Designing a nanobody against an SMP-30/Gluconolactonase/LRE-like protein

The target is an SMP-30/Gluconolactonase/LRE-like region domain-containing protein from Exiguobacterium.

Target sequence: MELHVETLFKMDGFSIIDADLSGDEVIVLVNQDDPVVNWNERTLRLPFHLSSPFIRLLDSETFLVVDVTHEGTPGNAWVIDGRGSILHSFHAGNAIGAVAVNDTGIWIGYADEGVFGEGISTEALVCFSRTGEVLQRYQSDFVRPPTIVDCELLKANQTGVWLCPSIWYDLIHVDSTGRLNKYKTPKLLHDSSALTVRGQVGYFVKDGLLYRWPFGKRERPHIVAKVSGNARGLAEDGRFHFIQIGDYEVSGVQLVNE

Starting nanobody, numbered sequentially rather than by an antibody scheme: QVQLVESGGGLVQAGGSLRLSCAASGSSISRYLMGWYRQAPGKQRELVAVISGLGKTAYADSVEGRSTISSDNAKNTVYLQLSSLKPEDTAVYYCNAATSKGGPGSIQIDYWGQGTQVTVSS

All structures here are computer models, and every effect on binding is predicted by scoring them, not measured.

Step 1. The binder mutations A98M/S100K/K101I/Q108Y decrease predicted affinity. In the starting design, which is the parent sequence, these CDR3 positions make mostly polar contacts: S100 hydrogen-bonds to target D112 and E152, K101 forms a salt bridge with target E113, and Q108 hydrogen-bonds to target S166. The variant cannot be placed reliably on the target. Isoleucine cannot keep the salt bridge, but the loss cannot be assigned to any one mutation.

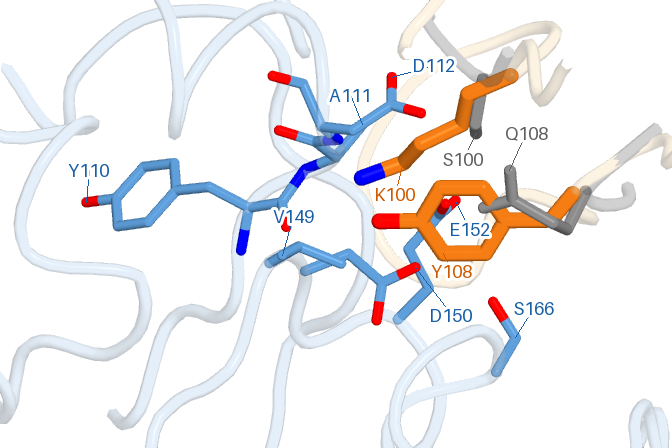
S100K/Q108Y laid onto the parent's pose near target D112, E152 and S166, with old side chains gray, new ones orange and target residues blue. Each close-up shows one of several predicted models, with close polar atoms joined by dashes; the text follows the consensus of the predictions, so the two can differ.

Step 2. With L54H/K56R/K101R, the design is far inferior by the score. In the parent's CDR2, L54 grazes target F116 and G117, while K56 rests on F116 and hydrogen-bonds to the G117 backbone. Both lysine replacements preserve positive charge, yet the model finds no dependable binding arrangement. The old contacts do not explain so large a drop.

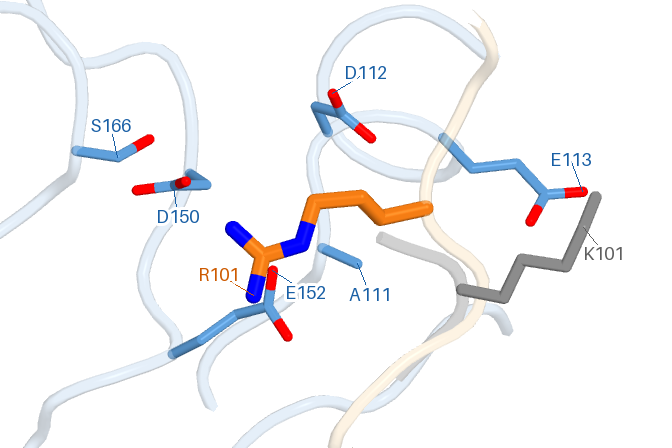
K101R beside target D112, E113 and E152.

Step 3. The predicted effect of I29V/G102R/P104Y is negative. Binder I29 has no stable contact, G102 brushes the target around A95–G97, and P104 lies against target S52, P53 and F54. The variant's position is uncertain. Two much larger side chains may disturb the fit of CDR3, but their effects are not separated, and the parent sequence stays.

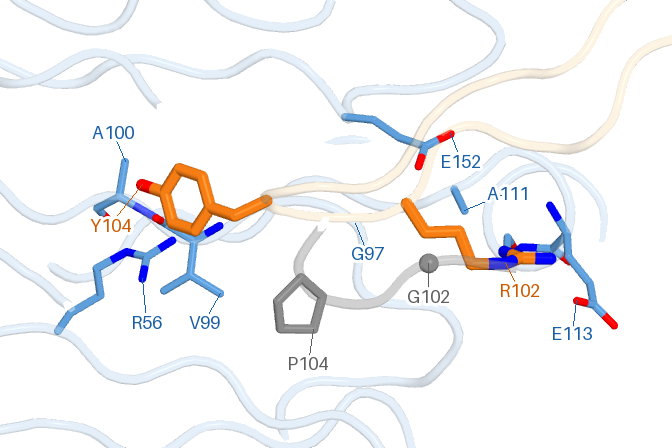
G102R/P104Y overlaid on the parent's pose, with target R56, G97, E113 and E152.

Step 4. L54W/Y59P/G103S/P104S makes the nanobody much less likely to bind, by the model. In the parent, G103 forms a backbone-to-backbone hydrogen bond with target I96, and Y59 only skims target T147. No convincing complex emerges for the variant. Glycine permits unusual backbone angles and proline restricts them, so these exchanges could reshape both CDR2 and CDR3.

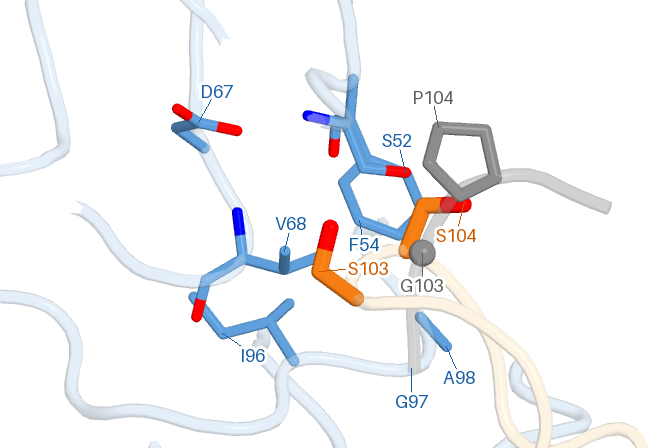
G103S/P104S overlaid on the parent's pose, near target S52, F54 and I96.

Step 5. Predicted affinity increases with S30R/V50I/K101R/P104R. Binder R104 keeps the proline's packing on target F54 and adds a salt bridge to target D18, along with hydrogen bonds involving the backbone at target S52, P53 and I96. It does, however, sit near the like charge of target R56. Binder R101 trades the lysine's salt bridge with target E113 for one with E152, and its backbone bonds to D112 and E113, while binder S100 loses its hydrogen bonds.

Binder I50 packs on target F116 as the valine did, and R30 makes no lasting contact. Long, positive side chains reaching acidic partners plausibly explain the gain, although no mutation is tested alone. This variant becomes the parent sequence.

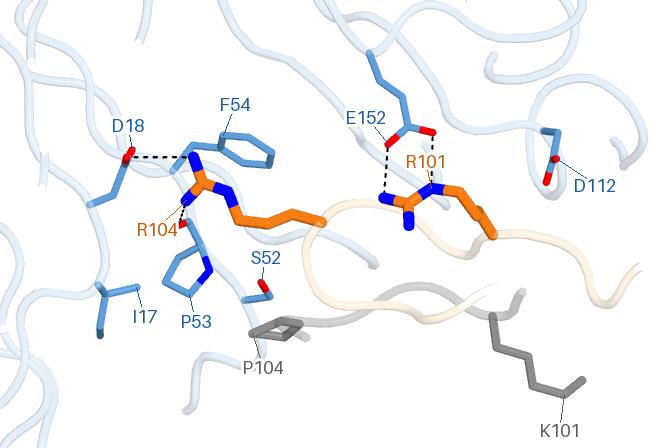
K101R/P104R with the old binder laid onto the new pose, showing target D18, F54, D112 and E152.

Step 6. For I50V/R101K/G102R/R104P, predicted affinity decreases sharply. Three of these mutations undo changes from step 5, removing the arginines that pair with target E152 and D18. The fourth replaces G102, whose backbone bonds to target E113. The model can no longer settle on a complex. This is consistent with the arginines mattering, though G102R confounds the comparison.

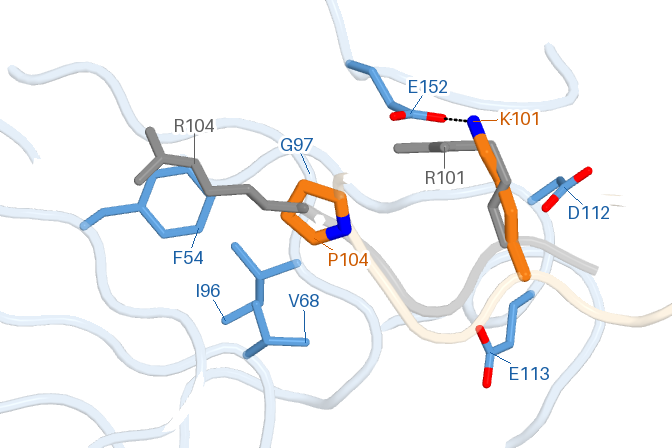
R101K/R104P among target F54, I96, D112 and E152.

Step 7. L33E/I50S/L54F/G102K is inferior to the parent by the score. Binder L33 and I50 both lie against target F116, and L33 also meets D112, whereas E33 and S50 hold no steady contact. The nanobody adopts another orientation, with F54 on target V68, A95 and E113, and K102 on target E152, L153 and S193. Stripping hydrophobic cover from F116 and bringing an acid toward D112 probably destabilizes the original arrangement.

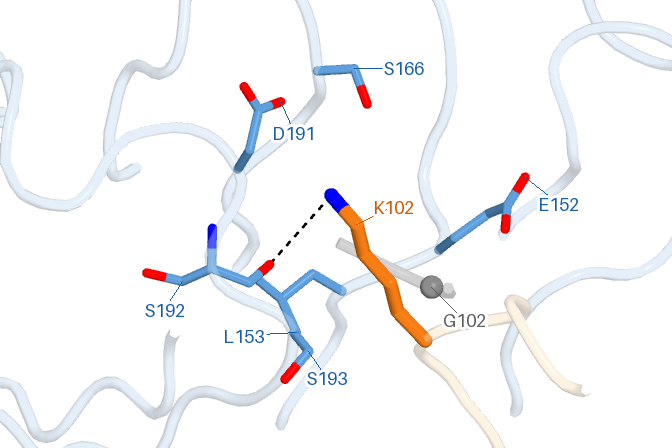
G102K with the old binder laid onto the new pose, near target E152, L153 and S193.

Step 8. The mutations L54H/T57M/S100H/G103M have a strongly negative predicted effect. The new side chains do find partners: H54 touches target G117 and E118, H100 meets D112 and E113, and M103 rests on V68 and A95. M57, like the threonine, hardly reaches target F116. Meanwhile, binder R101 loses its backbone bond to target E113 and its packing on E152. Extra bulk in CDR3 may gain local contacts at the expense of a well-seated arginine.

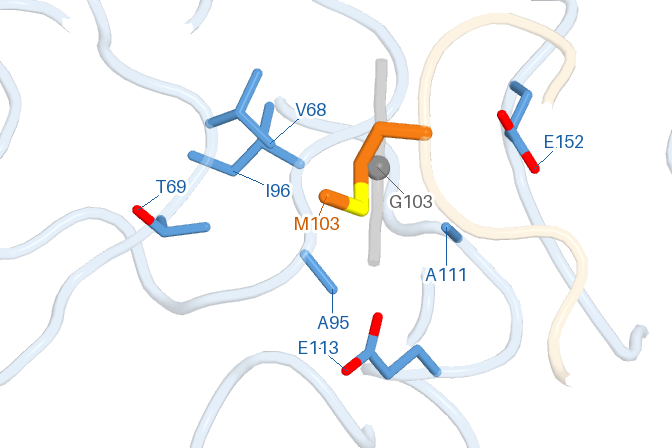
G103M beside target V68, A95 and I96.

Step 9. By the model, L54H/A58L/Y59V is far less likely to bind. Binder L58 extends the alanine's contact with target F116 to T147 and V149, but H54 loses the leucine's contact with G117, and V59 no longer brushes W168. Farther away, binder R104 loses its backbone bond to target S52. The larger residue at 58 might shift the nanobody, or Y59 might support the CDR2 structure, and this step cannot distinguish the two.

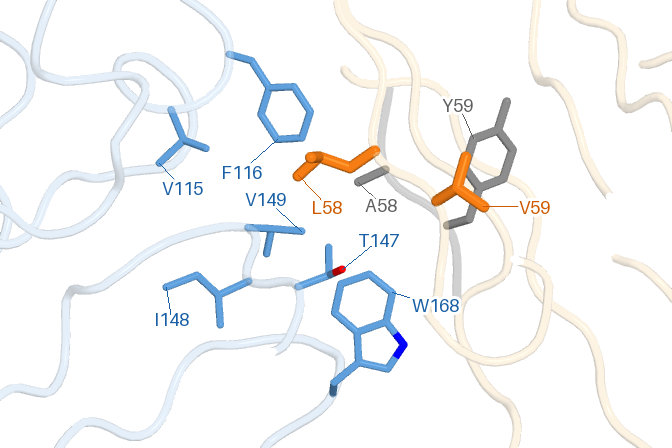
A58L/Y59V near target F116, T147, V149 and W168.

Step 10. S52R/Y59E produces a large decrease in predicted affinity. Binder R52 packs on target F116 as the serine did, and E59 remains at the edge of target T147 and W168. Salt bridges appear from binder D61 to target K182 and from binder R101 to target D150, while binder L54 leaves target G117 and Q108 loses a hydrogen bond to target D112. These modest exchanges do not account for the size of the drop, and they show that new salt bridges need not improve a design.

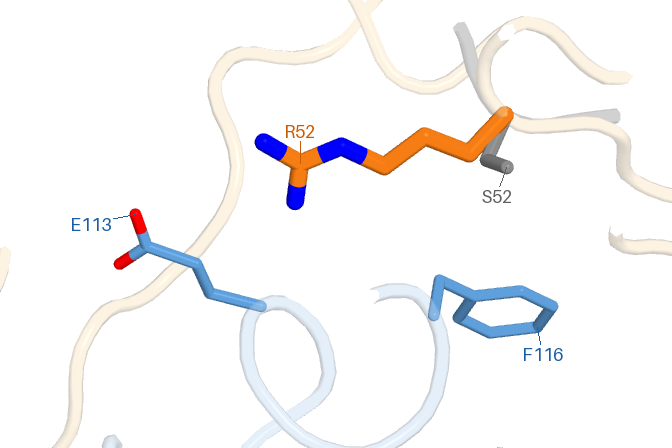
S52R next to target F116 and E113.

Step 11. The score places L33I/S52G/S100A/R101M well below the parent. Binder I33 and A100 keep their predecessors' contacts, but G52 nearly loses target F116. M101 is long but uncharged, and it gives up both the salt bridge to target E152 and the backbone bonds to D112 and E113. Binder R104 also loses bonds to target S52 and I96. A loosened CDR3 after removal of the charge is a likely contributor.

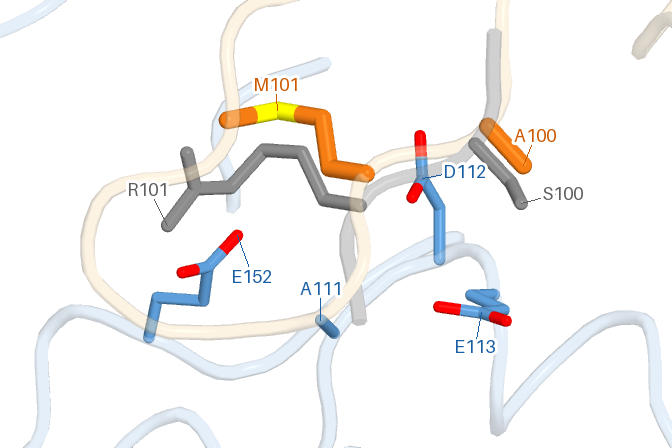
S100A/R101M facing target A111, D112, E113 and E152.

Step 12. The predicted effect of K56R/S100G/G102K is positive. Binder R56 stays on target F116 and reaches T122, though the lysine's hydrogen bond to the V115 backbone is absent. K102 lies against target E113, replacing the glycine's backbone bond with a positive side chain beside an acid. G100 makes little contact but may let the loop adjust. Binder S52 also gains a hydrogen bond to the target F116 backbone, and binder D61 pairs with target K182.

All three mutations enter the parent sequence. K56R and G102K appeared in inferior variants in steps 2 and 7, so a combination's result is not a verdict on each member.

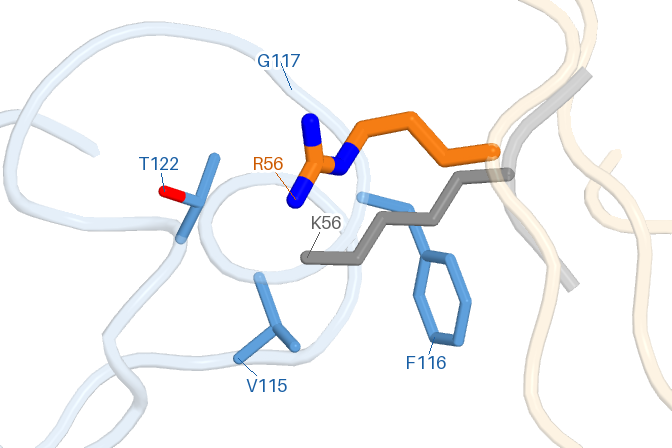
K56R beside target V115, F116 and T122.

Step 13. With S52Q/G103S, predicted affinity decreases greatly. The parent's S52 both packs on target F116 and bonds to its backbone, and G103 lightly touches target V68, A95–G97, A111 and E152. The variant has no trustworthy placement. Glutamine may be too long to reproduce the serine's geometry, and a side chain at 103 may alter the CDR3 turn.

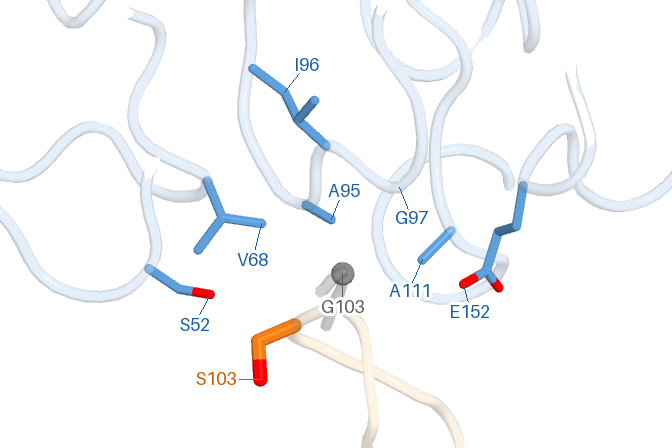
G103S near target V68, A95, I96 and G97.

Step 14. A58V/Y59K/G103S/Q108L is markedly inferior by the score. Binder V58 adds contact with target W168 and S103 meets target V68, while K59 stays peripheral and L108 has no stable partner. Elsewhere, framework Q44 and L47 lose hydrogen bonds to target H190 and W168, and binder R104 stops packing on target D18. As in steps 8 and 9, enlarging 103 or 58 accompanies losses elsewhere, which suggests that the fit depends on these residues being small.

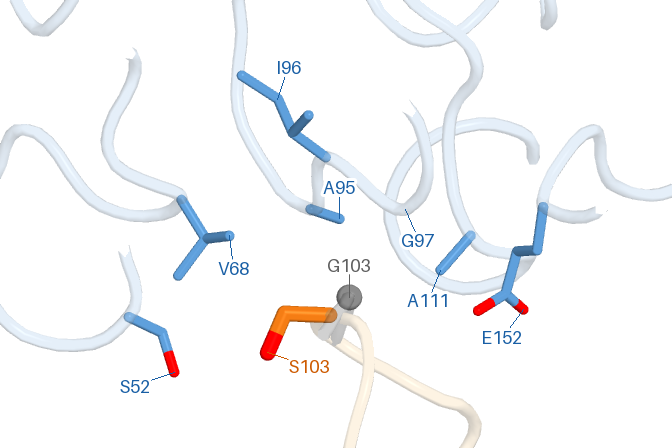
G103S with target V68, I96, A111 and E152.

Step 15. The model rates S52V/G100H/G103I as much less likely to bind. Valine lacks the hydroxyl of binder S52, which sits against target F116. Histidine and isoleucine replace flexible glycines, one of them beside target D112 and E113. With no reliable complex to inspect, lost hydrogen bonding and loop strain are only possible explanations.

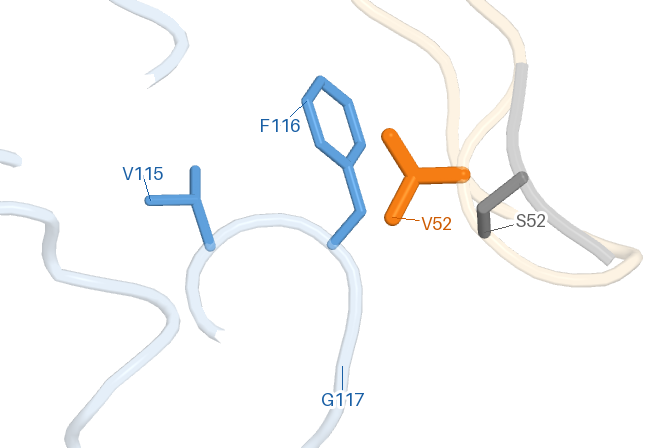
S52V overlaid on the parent's pose, beside target V115, F116 and G117.

Step 16. L54H/T57F is superior to the parent by the score. Binder H54 packs on target G117 and E118 just as the leucine did, and F57, like the threonine, only grazes target F116. Histidine may suit the acidic E118 better than leucine, but the contacts do not explain the gain. L54H also occurred in three inferior variants, so its own contribution is unresolved. Both mutations are kept.

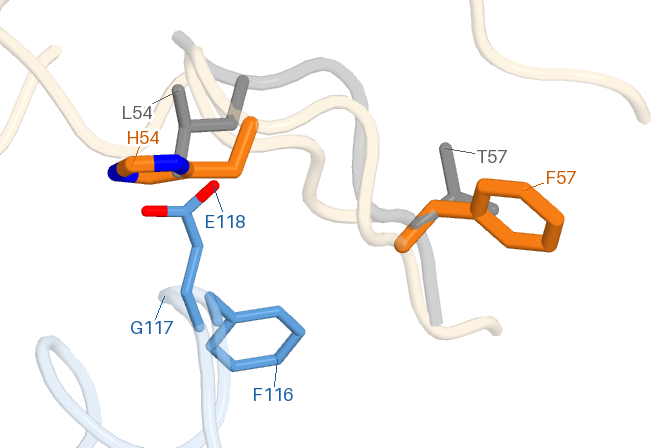
L54H/T57F beside target F116, G117 and E118.

The best design carries S30R/V50I/L54H/K56R/T57F/S100G/K101R/G102K/P104R. Its predicted affinity is far higher than that of the starting nanobody, and its interface is modelled with confidence.

Final sequence: QVQLVESGGGLVQAGGSLRLSCAASGSSIRRYLMGWYRQAPGKQRELVAIISGHGRFAYADSVEGRSTISSDNAKNTVYLQLSSLKPEDTAVYYCNAATGRKGRGSIQIDYWGQGTQVTVSS

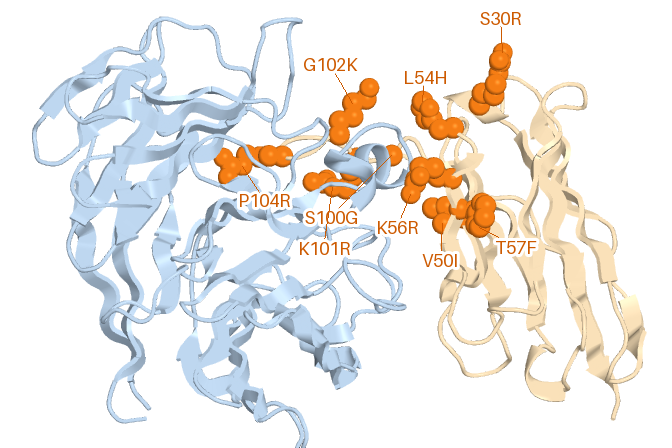
The final complex, with the target pale blue, the binder pale orange and side chains that differ from the start shown as orange spheres.

For this target, the predictions favor long, positive side chains in CDR3. In the final model, binder R101 pairs with target E152, K102 with E113, and R104 with D18. R104 also lies on target F54, and backbone hydrogen bonds secure both arginines.

They also favor a close fit around target F116, formed by hydrophobic L33 and I50, small S52 and A58, and long R56 on the binder, with H54 against neighboring target G117 and E118. The framework completes the interface: L47 and A60 rest on target W168, Q44 meets target K187, and D61 pairs with target K182.

The predictions argue against polar replacements at binder 33 and 50, loss of charge at 101, and larger residues at 58. Every variant that replaces binder S52, Y59 or G103 is inferior by the score, even though Y59 and G103 make only light contact. Because the mutations always come in groups, these are recurring patterns rather than isolated effects, but they favor leaving those three residues alone.